Client: What surface does my 73-residue minibinder cover? The target is a rhodanese-like domain-containing protein from a Planctomycetota bacterium.

Target sequence: MSYETILPEGASTRLTSGWVYLDVRTSEEYDEGHPPGAYNIPVAFMSPAGMEPNETFLSVVQRHFPSDTRFVVGCKAGGRSARACEIMEQGGYVCLANMDGGYHGRPDGTGGIAVPGWAACGLDQCVTPEPGRTWAELSD

Starting binder: QYDFERRREEFEAFMRRYIRENGYGWLSESEVRYLARAFVQYLRYKGKQYASEEELREIAARLIAAYLEEKGR

Consultant: The binder's second and third helices lie across target F45, M46, S47 and P48, where a strand runs into a loop, and reach E28 on a target helix. All structures and binding effects here are computed rather than measured.

Client: The first step is Q41R, in binder helix 2, where the glutamine rests against target F45. Which way would that move binding?

Consultant: Upward, by prediction, so it is carried forward. The arginine still touches F45. Elsewhere, binder Y67 gains a hydrogen bond to target E28 and binder K71 a salt bridge with target E29, while binder Y42 leaves target S47. Added positive charge may suit this acidic neighborhood.

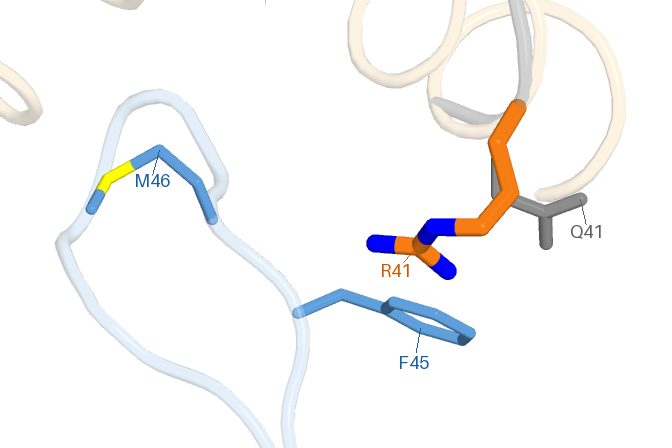
Q41R near target F45 and M46, with the old binder laid onto the new pose, the old side chain gray, the new one orange and target residues blue. Here and below, any dashes link polar atoms that lie close in one sampled model; only those that persist from model to model count as bonds in the text.

Client: Y67, in helix 3, has that bond to target E28 and also lies against M46. What does Y67F do?

Consultant: It leaves predicted binding about unchanged, so tyrosine stays. Phenylalanine keeps the M46 contact but loses the hydrogen bond, and binder Y45 loses its bond to target E55. The hydroxyl seems dispensable.

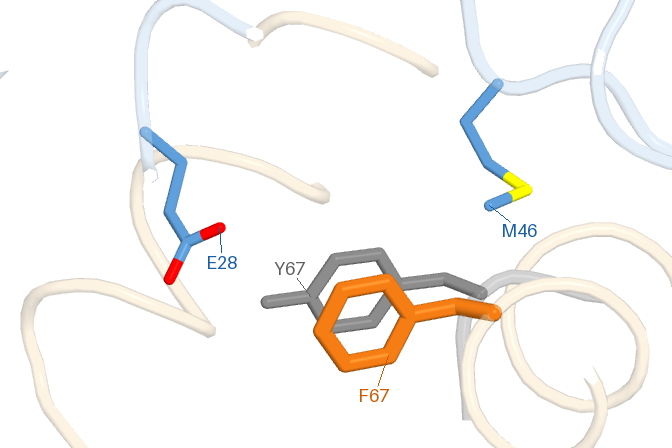
Y67F with target E28 and M46.

Client: Next are Y42N and R73N together. Binder Y42 touches target P48, while loop residue R73 has no lasting contact. What happens to the interaction?

Consultant: It is predicted to loosen greatly, and both mutations are dropped. The binder can no longer be placed reliably. Losing the ring or the positive charge could matter, but this step cannot separate them.

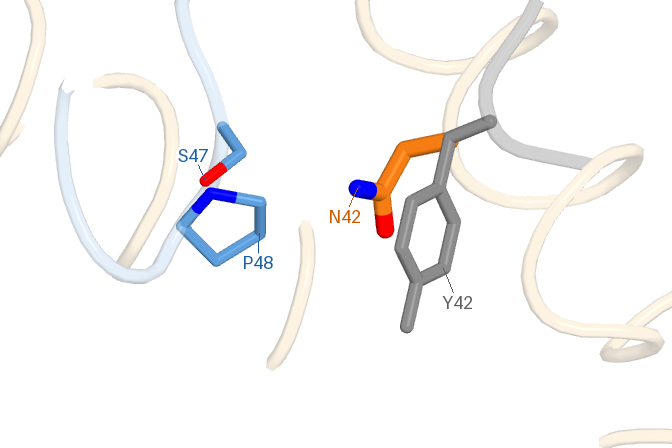
Y42N with target S47 and P48.

Client: Y34, in helix 2, touches target T26, E28 and M46 and hydrogen-bonds to the M46 backbone. Is Y34I beneficial, detrimental or neutral?

Consultant: Strongly beneficial in the prediction, and it joins Q41R in the best design so far. The pose shifts, putting isoleucine against target E28, E29 and E32. Binder R33 and R37 both gain salt bridges with E32. Binder E31 no longer sits near the like-charged target E28, and binder R41 leaves target F45. The smaller side chain probably lets the helix settle where its charges pair better.

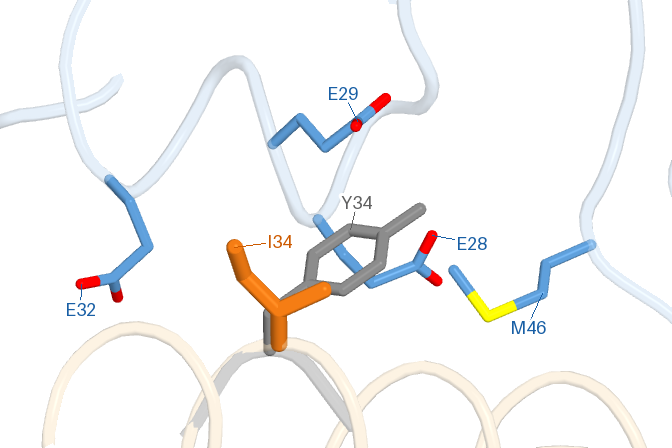
Y34I with target E28, E29, E32 and M46, the old binder laid onto the new pose.

Client: R62, in helix 3, leans on target P48. Would I regret ordering R62K?

Consultant: Not really; expected binding is about the same, and arginine is retained. Lysine touches P48 too, and being similarly long, flexible and positive, it plausibly does the same job.

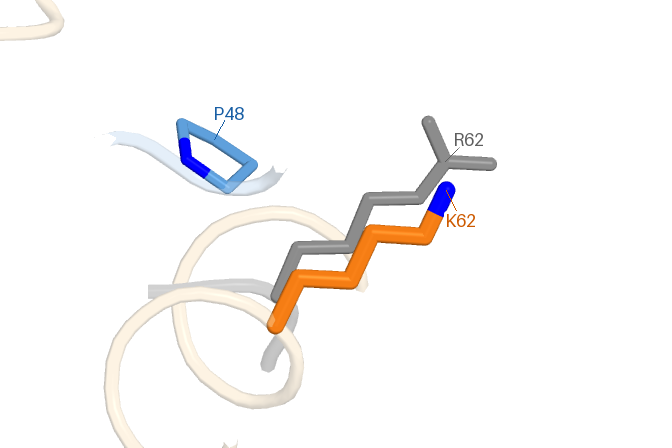
R62K with target P48.

Client: Take L35R with E70L. Binder L35 only grazes target M46. E70, in helix 3, touches target M51 and R80 and forms a salt bridge with R80. Where does binding go?

Consultant: Sharply downward in the model, so neither is kept. No dependable bound arrangement emerges. Leucine cannot make the salt bridge, and arginine may disturb the packing around binder position 35, but neither can be blamed individually.

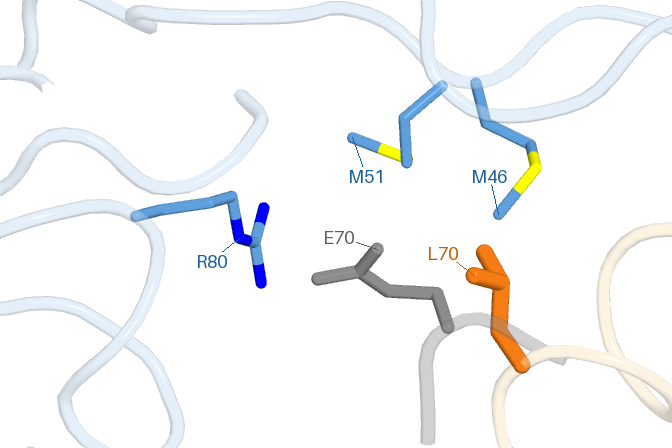
E70L with target M46, M51 and R80.

Client: What does E70R alone do, replacing that same partner of target M51 and R80?

Consultant: It severely impairs predicted binding and is discarded. The arginine keeps M51 and pairs with target E29, but puts a positive charge beside R80. Binder K71 loses its own bridge to E29, and binder A66 leaves target G50. Turning an attraction into a repulsion is the likely cost.

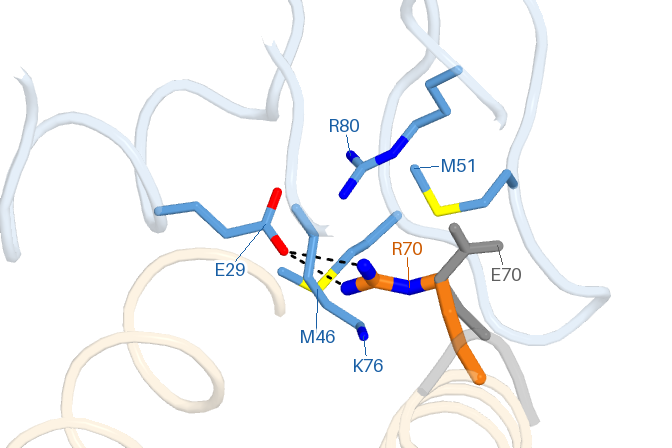
E70R with target E29, M46, M51, K76 and R80.

Client: And E70Q, with an amide replacing the acid that pairs with target R80? How does the interaction respond?

Consultant: The prediction is that it loosens, so glutamate stays. Glutamine still touches R80, but the salt bridge and the target M51 contact disappear, as does binder K71's bridge to target E29. Since the two side chains are nearly the same shape, the negative charge itself appears to matter.

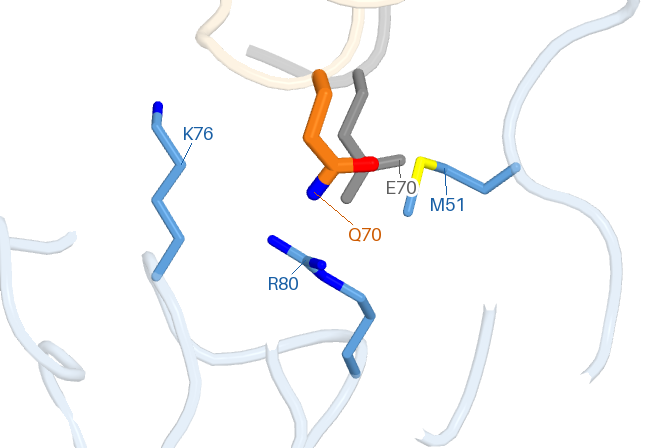
E70Q with target M51, K76 and R80.

Client: Binder I34 sits against target E28, E29 and E32. Which label fits I34K: beneficial, detrimental or neutral?

Consultant: Detrimental, with a large computed loss, so isoleucine remains. Lysine forms a salt bridge with E32 but loses E29. Binder R37 switches from target E32 to D31, and binder A38 leaves target E28. Considering tyrosine as well, I infer that this spot prefers compact nonpolar packing, even among acids.

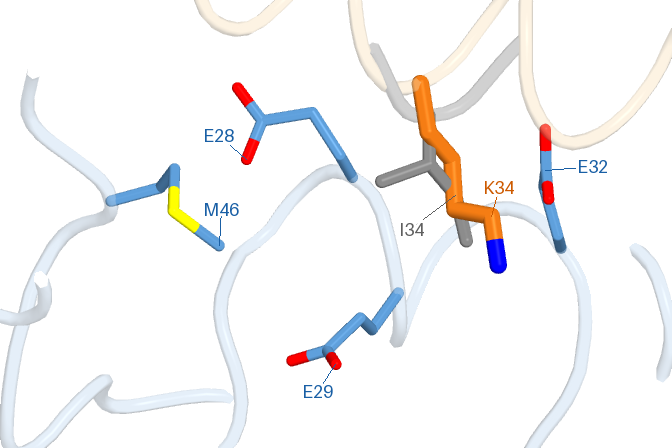
I34K with target E28, E29, E32 and M46.

Client: S30, in helix 2, hydrogen-bonds to target E32. Is S30G an order I'd regret?

Consultant: Not really; modelled binding holds about level, and serine stays. Glycine hardly reaches E32, so that bond seems to add little, perhaps because binder R33 and R37 already engage the same acid.

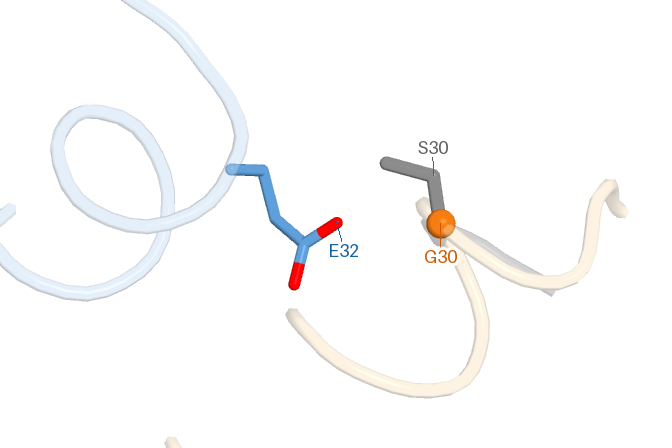
S30G with target E32.

Client: In what direction would R62Y move binding, with a ring replacing the arginine on target P48?

Consultant: Far downward, as predicted, and it is not kept. The model gives no trustworthy placement. Aromatic rings often stack well on proline, but here the rigid bulk or the lost charge may outweigh that.

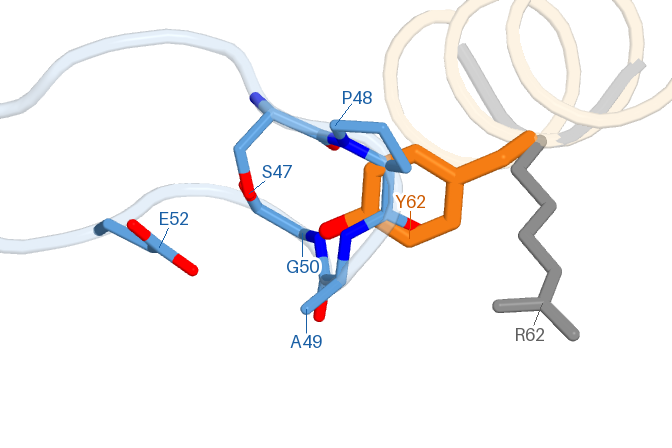
R62Y with target S47, P48, A49, G50 and E52, the variant laid onto the earlier design's pose.

Client: In the best design so far, R41 touches target E28, forms a salt bridge with it and hydrogen-bonds to the target M46 backbone. Explain what R41M does.

Consultant: It is expected to impair binding greatly, so arginine stays. Methionine merely brushes E28 and can make neither polar bond. Length alone seems insufficient, and the charged, hydrogen-donating tip probably ties these two parts of the target to the binder.

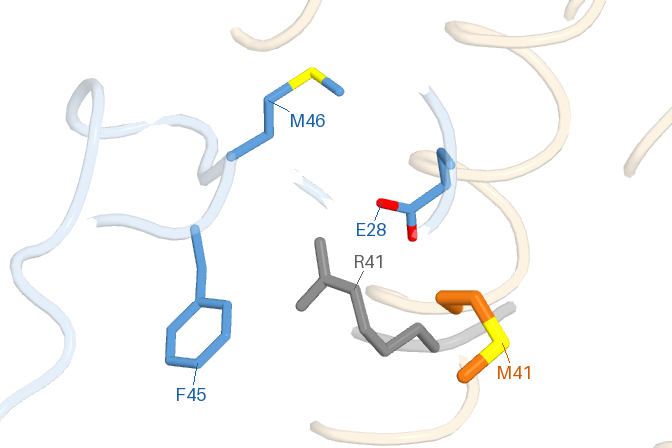
R41M with target E28, F45 and M46.

Client: Now F11L with Y42N. Binder F11, in helix 1, has no regular target contact, and Y42 lies against target S47 and P48. What does the pair do to the interaction?

Consultant: It tightens the predicted interaction, and both mutations are carried forward. Binder L11 also stays clear of the target. N42 keeps P48 and gains a hydrogen bond to the target M46 backbone, although binder A38 loses its packing on M46 and binder R41 its packing on target E28. The new bond may help, but neither mutation is tested alone. Y42N fares very differently in the earlier step, with another partner mutation and before Y34I, so context apparently matters.

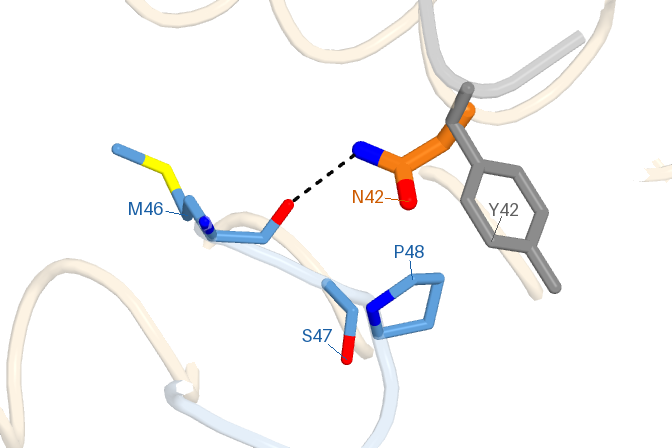
Y42N with target M46, S47 and P48.

Client: Binder R62 still contacts target P48. How would you label R62L?

Consultant: Heavily detrimental, computationally, and it is set aside. The binding position becomes uncertain. Leucine might seem a natural partner for proline, but like tyrosine it lacks the charge and flexibility that arginine and lysine share.

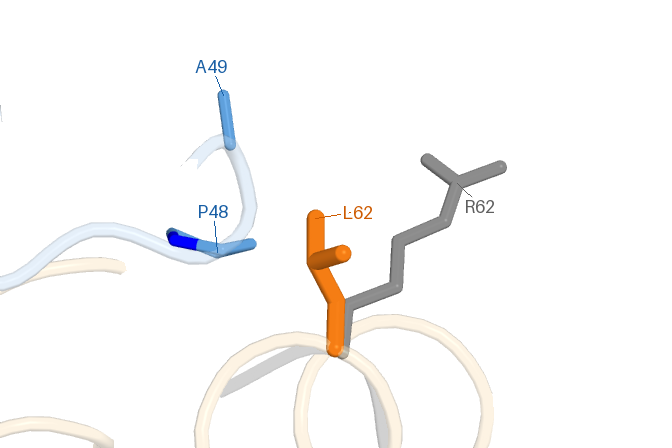
R62L with target P48 and A49, the variant laid onto the earlier design's pose.

Client: R33, in helix 2, lies against target E32 and forms a salt bridge with it. Would I regret R33A?

Consultant: Probably; predicted binding gets worse, so arginine is kept. Alanine still touches E32, which points to the missing salt bridge as the cause.

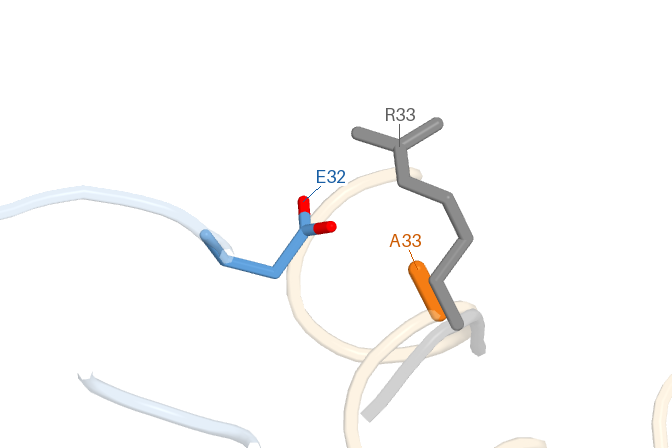
R33A with target E32.

Client: Which way does binding move with R62V, again replacing the arginine against target P48?

Consultant: Downward in the prediction, and it is not adopted. The binder takes a different pose, with valine on target P53. That fits a preference for a long, positive side chain, though R62 shows no salt bridge, so its contacts do not fully explain this.

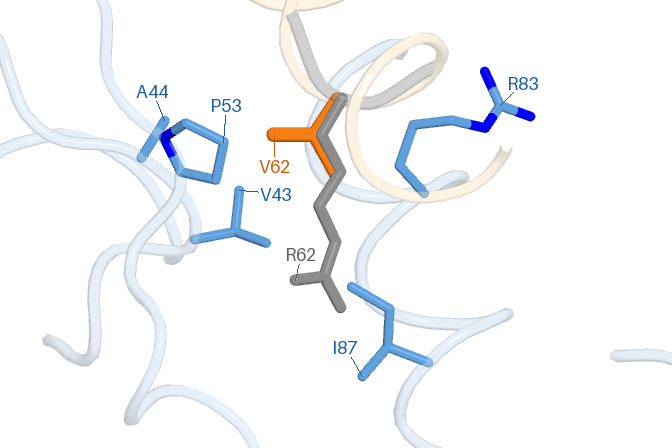
R62V with target V43, A44, P53, R83 and I87, the old binder laid onto the new pose.

Client: Which design is best overall?

Consultant: The one carrying F11L, Y34I, Q41R and Y42N. Its modelled interface is confident, and it is predicted to bind far better than the start.

Final binder: QYDFERRREELEAFMRRYIRENGYGWLSESEVRILARAFVRNLRYKGKQYASEEELREIAARLIAAYLEEKGR

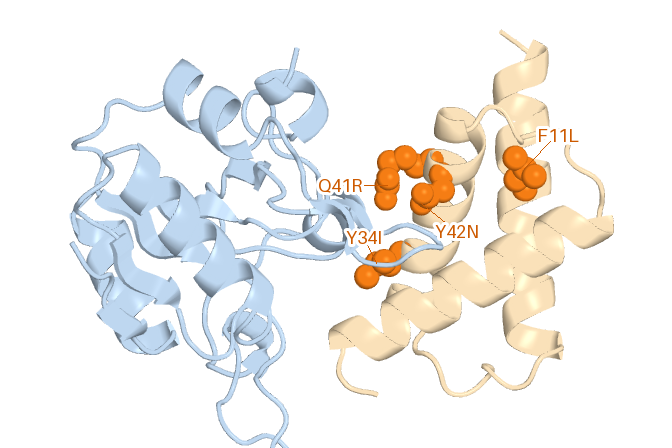
The final complex, with the target pale blue, the binder pale orange and side chains that differ from the start as orange spheres.

Client: So what does this target want from a binder?

Consultant: The predictions favor positive charges from helix 2 facing the target's acidic helix. Binder R41 pairs with target E28 and reaches the M46 backbone, while binder R33 and R37 pair with target E32. Among them, binder position 34 does best with compact, nonpolar isoleucine. Asparagine at binder position 42 offers another bond to the M46 backbone, though its benefit is seen only alongside F11L.

On helix 3, they favor an acid at binder position 70 for target R80, and arginine or lysine at 62 beside target P48. Binder L63 covers target M46 through P48, though it is untested, and either tyrosine or phenylalanine at binder 67 serves against M46. The hydroxyls of binder S30 and Y67 look optional.

They argue against removing the charge at binder positions 33, 41, 62 or 70, reversing it at 70, or placing tyrosine or lysine at 34. A new salt bridge is not enough on its own, since E70R and I34K each make one while displacing an existing pair, and both lower predicted binding sharply.